Scientist: The target is a bacterial protein annotated as containing a type I restriction enzyme R protein N-terminal domain. Its sequence is: MAINTEKARSEMIITPILQEVRRKANYQISLFYGMDFNVDAERGLNGYCDFVISRSKEQLTINAPVMIIVEAKNENIKGGLGQYMAAMLAAQIFHEQEENEIKTIYGAVTTGDIWKFLKLEGTYLFIDLNNYYIKELNKIIGILYQGIQG

The starting minibinder, 69 residues long, is: RFLADFELIEEVDVDDDTYIERFRNEKAYLEVEINEKKKVAKVRFVPLNAKLKGLSRELTFPLVYRRFL

Backbone model:
């Protein structure tokens, strides 16, 4: 009966989509979920991330560069911009600390069925005009694949 | 869920085009201001520890709406 919980959608819809992106990338990227993303614990710049994709083959720890952050929502995706921007700030600071030159970080806010994409590139925050629905899976995977390429 | 450790403490409609969301966890304060008319977002991150306040960050992002595909 709890098939519409955020956890159920993460395990049954979101994770398979992200694993397909990893397969399309020939497993040259890492996918983390249910992990702390601790950029600067002393300053309090840390938090639990739903999903992180890194362009690194390391599977045990989140290594730079972080290319995509995905936020799972239980309800509609309205109002997720603040959460995304907080994660983007954390990822930018992480890249600065690691002296990584990647300046583009993709984001998605999703219920599993509906996907909204964002991109921080340089100093600009891009917001996709479209929402994408699961019946458009190839488009969802396409945007995610753009994200891992930077 | 990145903000799972940050609690929303205040949401303010500054005017018809601008709103602010303020968050905090046990160590830091985070403020996000969105101006939808000017298409600008600001994020301010401030450690609560007074010794670390010089390590605050403020970023301003022009917002650009377009199709990614």
């Amino acid at each position: 009966m709890a098939i519409n919980t955020e956890k159920a959608r993460s395990e049954m819809i979101i994770t398979p989509i992200l694993q397909e992106v990893r397969r399309k990338a020939n497993y040259q990227i890492s996918l983390f979920y249910g992990m702390d993303f601790n950029v600067d614990a002393e300053r309090g710049l840390n938090g639990y991330c739903d999903f992180v994709i890194s362009r690194s083959k390391e599977q045990l720890t989140i290594n730079a560069p972080v290319m995509i952050i995905v936020e799972a929502k239980n309800e509609n995706i309205k109002g997720g911009l603040g959460q995304y921007m907080a994660a983007m700030l954390a990822a930018q600071i992480f890249h600065e600390q690691e002296e990584n030159e990647i300046k583009t970080i993709y984001g998605a806010v999703t219920t599993g069925d509906i996907w909204k994409f964002l991109k921080l590139e340089g100093t600009y925050l891009f917001i996709d005009l479209n929402n994408y629905y699961i019946k458009e899976l190839n488009k969802i995977i396409g945007i995610l694949y753009q994200g891992i390429q930077g | 869920r990145f903000l799972a450790d940050f609690e929303l403490i205040e949401e303010v409609d500054v005017d018809d085009d601008t709103y602010i969301e303020r968050f905090r966890n046990e160590k830091a304060y985070l403020e996000v201001e969105i101006n939808e008319k000017k298409k600008v977002a600001k994020v301010r991150f401030v450690p609560l520890n007074a010794k670390l306040k010089g390590l605050s960050r403020e970023l301003t992002f022009p917002l650009v709406y377009r199709r990614f595909l």

Where do they meet?

Colleague: The binder's last strand pairs with the target strand around L125 and I127, and binder F68 lies among target Y106, F117, F126 and I143. The binder's sheet covers the target helix bearing M85 and L89, while its N-terminal loop reaches target Y48. All structures and binding changes here come from computational prediction, not measurement. Each variant is compared with the best design so far, the reference.

Scientist: If the binder carries R66E/L69V, does its predicted binding get stronger?

Colleague: No, it stays about the same. Binder E66 replaces a like-charge pairing with a salt bridge to target K119, and V69 keeps leucine's contacts with target Y132, K139 and I143. The better charge match brings no net gain here.

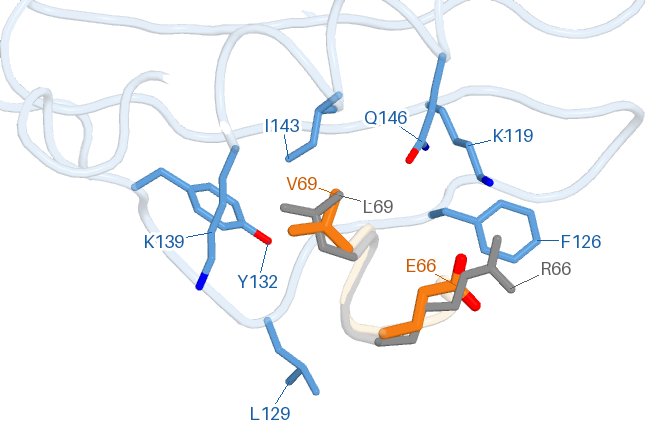
R66E/L69V, with old side chains in gray, new ones in orange, and target residues including K119, Y132 and I143 in blue. Dashes in these pictures mark polar contacts in a single prediction; some don't hold up in repeat predictions, and the text doesn't count them.

Scientist: Is F2L/L55G expected to bind more tightly than the reference?

Colleague: No, predicted binding is essentially unchanged. Binder position 2 lets go of target Y48, A86 and their neighbors, and position 55 releases target R43, so these loop contacts seem dispensable.

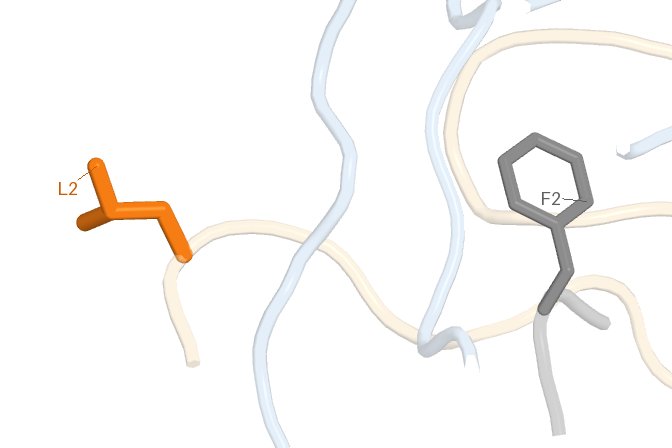
F2L, with the old binder laid onto the new pose and no target residue near enough to draw.

Scientist: Does F45L/R66A disrupt the association?

Colleague: Yes, the modelled association weakens. Leucine at 45 loses the ring's contacts with target G44 and L89. Alanine at 66 gives up packing against target F126 and a backbone hydrogen bond to target L129. Either reduction in size could be responsible.

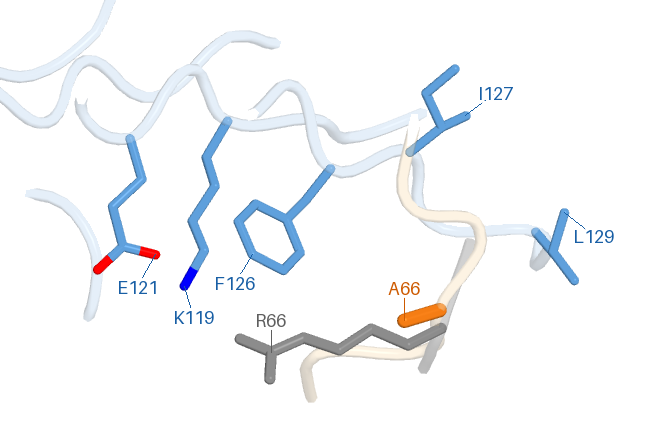
R66A beside target K119, F126, I127 and L129.

Scientist: Does Y65Q/L69Y make the complex less stable?

Colleague: Yes, it is predicted to be less stable. Binder Q65 still meets target L129 but loses target I127, whereas Y69 keeps leucine's partners. That suggests the missing ring at 65 matters, though extra bulk at 69 could contribute.

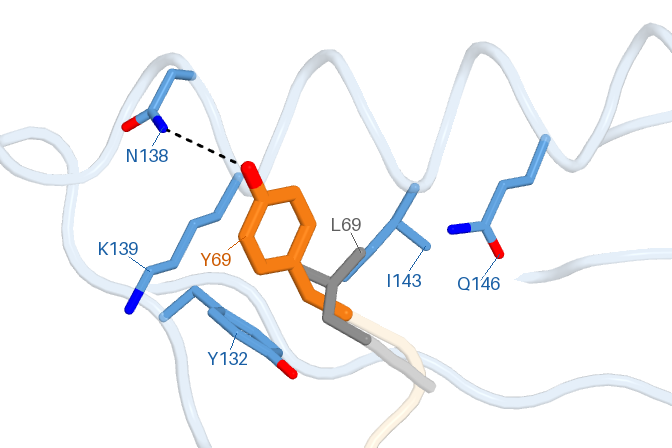
L69Y among target Y132, K139 and I143.

Scientist: Would L3Y/F45Q strengthen predicted binding?

Colleague: No, it would weaken greatly. The binder cannot be placed reliably, so its new contacts are unknown. In the reference, L3 touches target Q83 and A86, and F45 covers target L45 and L89. Polar glutamine plausibly suits those leucines poorly, but neither swap appears alone.

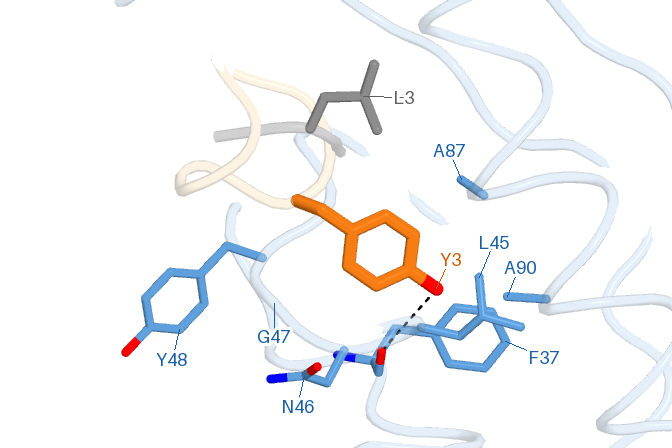
L3Y with target F37, Y48, A87 and A90.

Scientist: Does L3M/K27Q bind more tightly in the prediction?

Colleague: No, computed binding hardly changes. Binder residue 3 moves from target Q83 and A86 to target G47 and C49, while Q27 lacks lysine's hydrogen bond to the backbone of target A41. This edge appears able to rearrange.

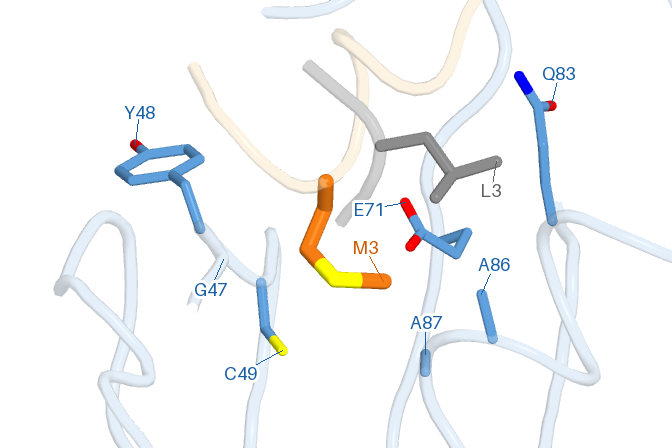
L3M near target G47, C49, Q83 and A86.

Scientist: Does L59Y/P62K disrupt the association?

Colleague: No, the predicted association improves, and this becomes the reference. Binder Y59 keeps target L89 and also reaches target I93. K62 retains the backbone bond to target L125 and adds one to target T123. Proline has no backbone NH to donate, so replacing it plausibly extends the strand pairing, although both swaps may contribute.

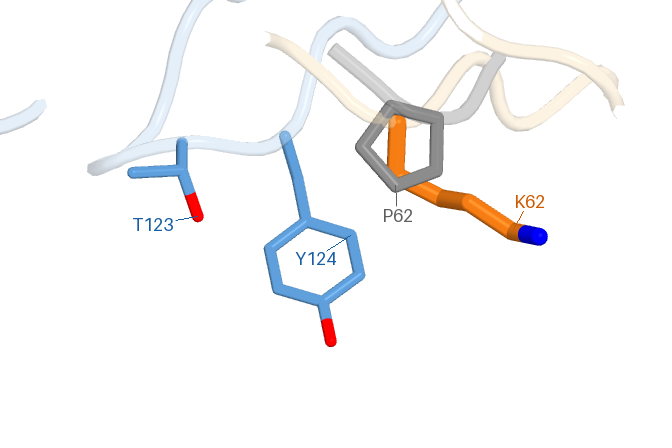
P62K alongside target T123 and Y124.

Scientist: Does D5E/F23M destabilize this new reference?

Colleague: No, modelled stability is about the same. Binder D5 only grazes target N46 and G47, so little is lost when E5 makes no lasting contact. M23 preserves the contact with target Q83 and adds target G82.

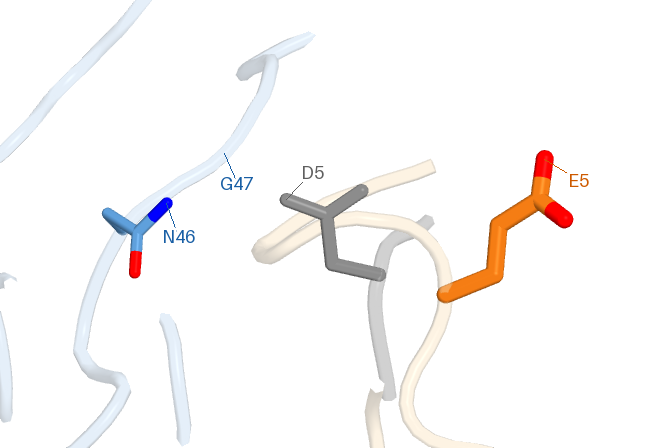
D5E near target N46 and G47.

Scientist: With V43Y/F68V, would predicted binding get stronger?

Colleague: No, it would weaken instead. Binder V68 cannot reach target F126, I127 and I143 as phenylalanine does, and R66 loses its backbone bond to target L129. Y43 gains a hydrogen bond to target L81 but leaves target L89. An underfilled pocket around 68 is a plausible cause, though 43 may share the blame.

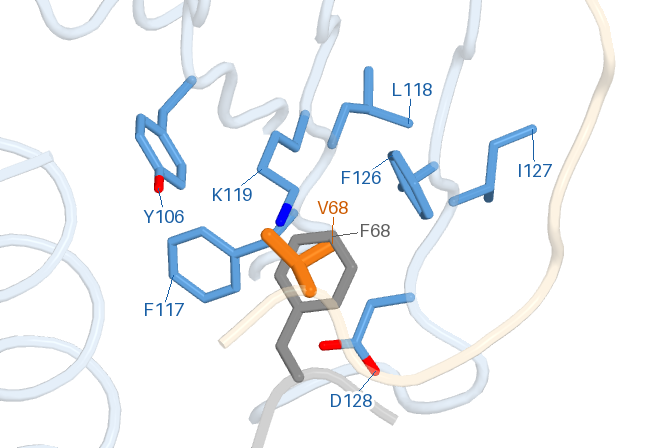
F68V among target Y106, F117, F126 and I127.

Scientist: Is L55I/T60D expected to bind more tightly?

Colleague: No, the prediction is essentially unchanged. Binder I55 loses a backbone hydrogen bond to target R43, and residue 60 only brushes target T123 before and after. Both look peripheral.

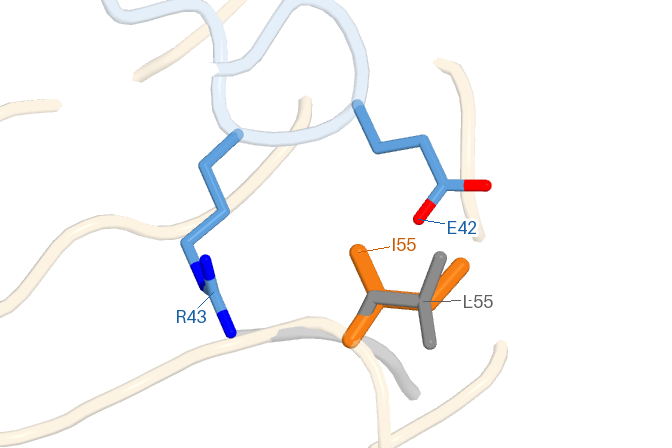
L55I beside target E42 and R43.

Scientist: Does R1E/F2P disrupt the association?

Colleague: No, the computed association is unaffected. Binder residue 1 leaves target Y48 and D50, and residue 2 leaves target C49, E71 and A87. A terminal loop can apparently make many contacts while contributing little.

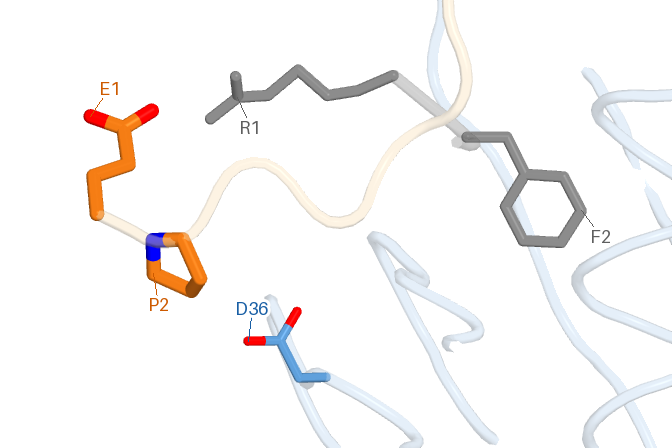
R1E/F2P near target D36, with the old binder laid onto the new pose.

Scientist: Does L55G/V64K make the complex less stable?

Colleague: No, predicted stability is similar. Binder G55 keeps the backbone bond to target R43. K64 keeps both strand partners, target L125 and I127, and lies against target Y124 as well as F126. Backbone pairing can survive a very different side chain.

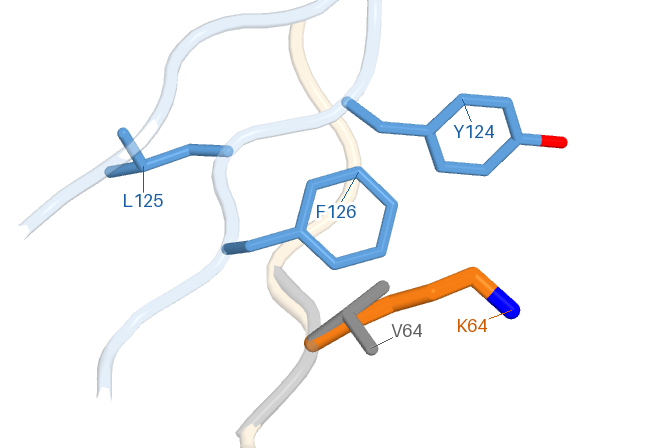
V64K against target Y124, L125 and F126.

Scientist: Would F2D/Y59F strengthen modelled binding?

Colleague: No, it would stay about the same. Binder D2 loses phenylalanine's contacts and sits near the like-charged target D36. F59 still covers target L89 and I93, suggesting that the tyrosine hydroxyl is unnecessary.

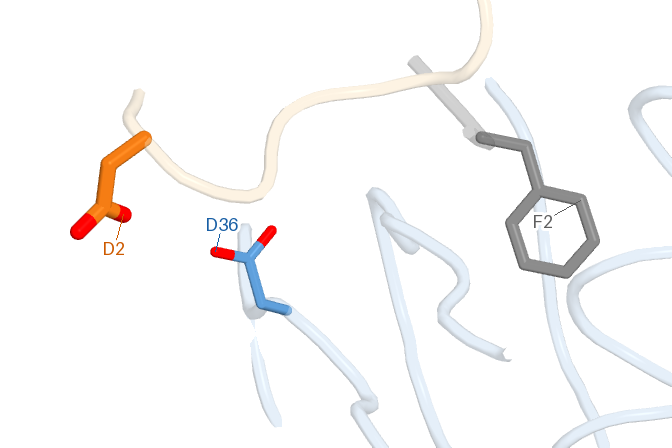
F2D near target D36, with the old binder superimposed on the new pose.

Scientist: Is L55M/K62W predicted to bind more tightly?

Colleague: No, predicted binding is weaker. Binder W62 loses the backbone bonds to target T123 and L125 and touches target L81 instead, while M55 releases target R43. Since other variants lose that bond at 55 without penalty, disturbed strand pairing is the likelier cause.

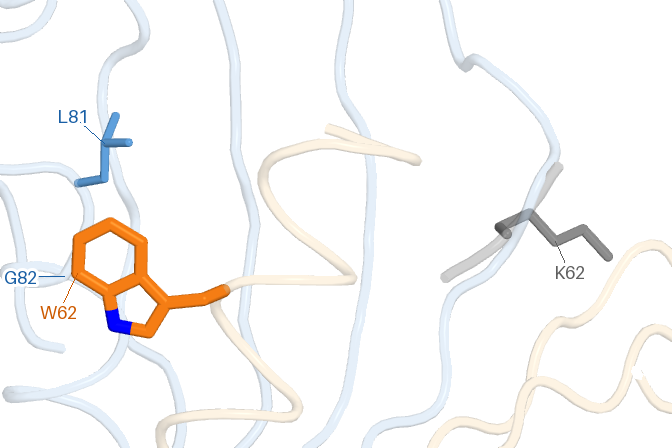
K62W near target L81 and G82, with the old binder laid onto the new pose.

Scientist: Does F2M/R57S disrupt the association?

Colleague: No, it is predicted to be unaffected. Binder M2 trades phenylalanine's partners for target Y48. S57 gives up packing against target R43 but also removes a positive charge beside it, effects that may cancel.

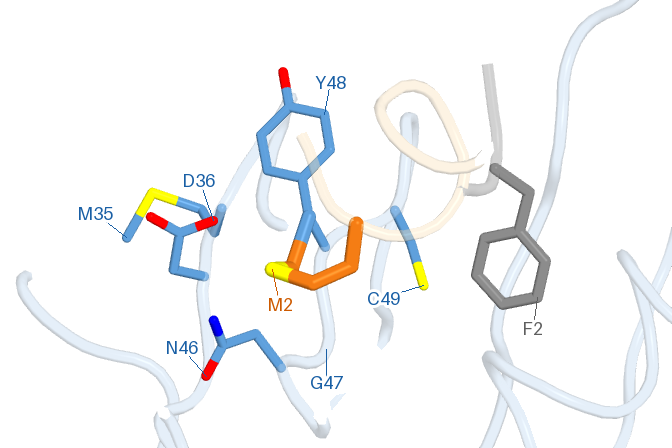
F2M near target G47, Y48 and C49, with the old binder superimposed on the new pose.

Scientist: Does Y59L/F61H make the association less stable?

Colleague: No, computed stability is about the same. Binder L59 loses target I93 and only skims target L89. H61 loses target M85 but stays against target L120 and T123. Tolerance of leucine at 59 hints that P62K matters more in the earlier gain.

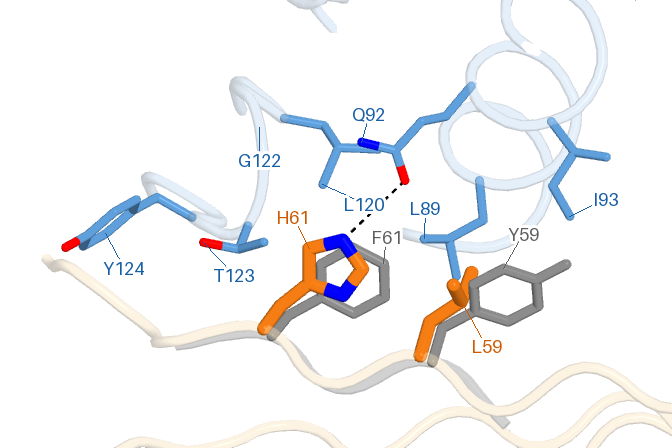
Y59L/F61H with target L89, I93, L120 and T123.

Scientist: If the binder carries A28Q/F61S, does predicted binding get stronger?

Colleague: No, it weakens sharply, and no trustworthy arrangement of the complex emerges. Serine removes the ring that rests on target M85, L120 and T123, a role histidine may partly preserve. Glutamine might also crowd target R43 and G44, which binder A28 just brushes. Both explanations are tentative.

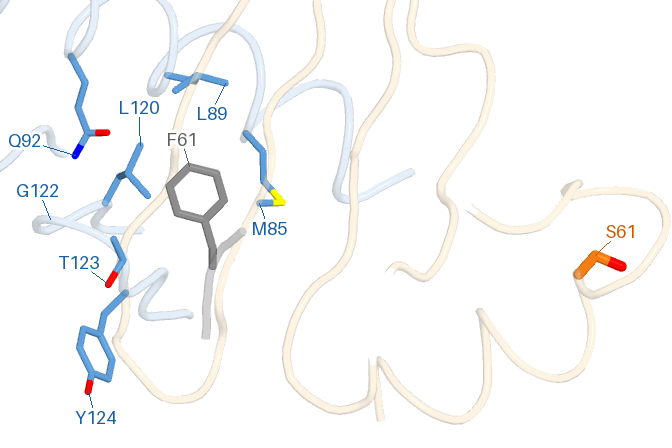
F61S laid onto the earlier design's pose, with target M85, L120 and T123.

Scientist: Is L30I/E58R expected to bind more tightly than the reference?

Colleague: Yes, it is predicted to bind more tightly, and both swaps carry forward. Their own contacts don't explain it: residue 30 only grazes target A86, and 58 has no persistent partner before or after. Elsewhere, binder Y19 gains contact with target G80 and a hydrogen bond to target L81, and binder K27 bonds to target A41, while V43 and F45 lose some packing. The effect may be indirect.

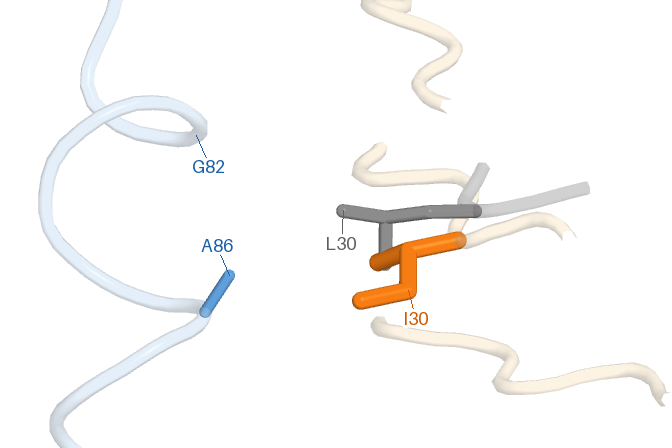
L30I near target G82 and A86.

Scientist: Does F23W/R66E disrupt the association?

Colleague: Yes, severely, according to the prediction. Binder W23 loses most of phenylalanine's packing against target G82 and Q83, and binder Y19 loses its new contacts. E66 keeps its backbone bonds but forms no salt bridge to target K119. Since R66E is tolerated alongside L69V, bulky tryptophan is the stronger suspect, although the reference has changed since then.

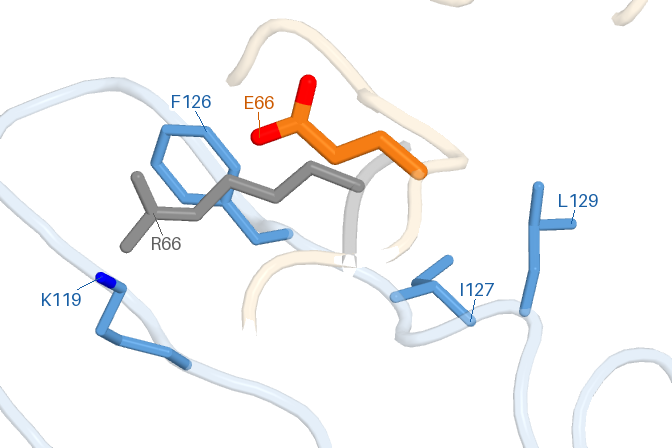
R66E beside target K119, F126, I127 and L129.

Scientist: Which design comes out best overall?

Colleague: The one carrying L30I/E58R/L59Y/P62K. It is predicted to bind far better than the start, with a confidently modelled interface. Its sequence is: RFLADFELIEEVDVDDDTYIERFRNEKAYIEVEINEKKKVAKVRFVPLNAKLKGLSRRYTFKLVYRRFL

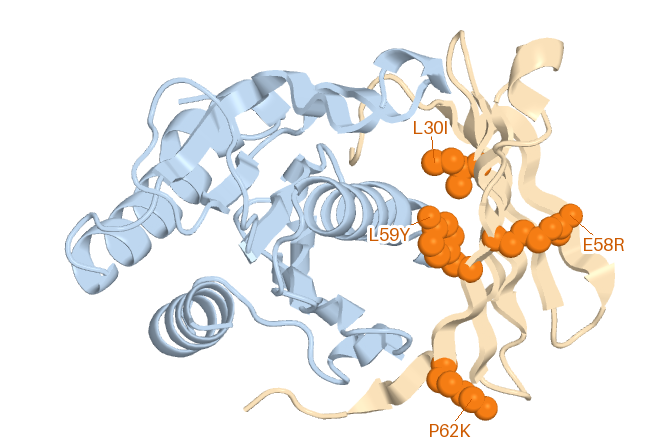
The whole final complex, with the target pale blue, the binder pale orange and the changed side chains as orange spheres.

Scientist: So what does this target want from a binder?

Colleague: The predictions favor a strand, binder positions 62 to 66, paired along target T123 to L129. Position 62 seems best served by a residue with a free backbone NH that stays in the pairing, as lysine does, while 64 accepts valine or lysine.

Around that strand, they favor a ring at 61 against target L120, tyrosine at 65 over target I127, a long side chain at 66 over target F126, and phenylalanine in the pocket at 68. On the sheet, they favor phenylalanine at 45, valine at 43, and phenylalanine or methionine at 23. I30 and R58 help as a pair, for unclear reasons. Binder positions 1, 2, 55 and 59 look permissive.

The changes to avoid are shrinking 45, 66 or 68, removing the ring at 61 or 65, and placing tryptophan at 23 or 62. Because every variant carries two swaps, each of these single-position preferences remains an inference.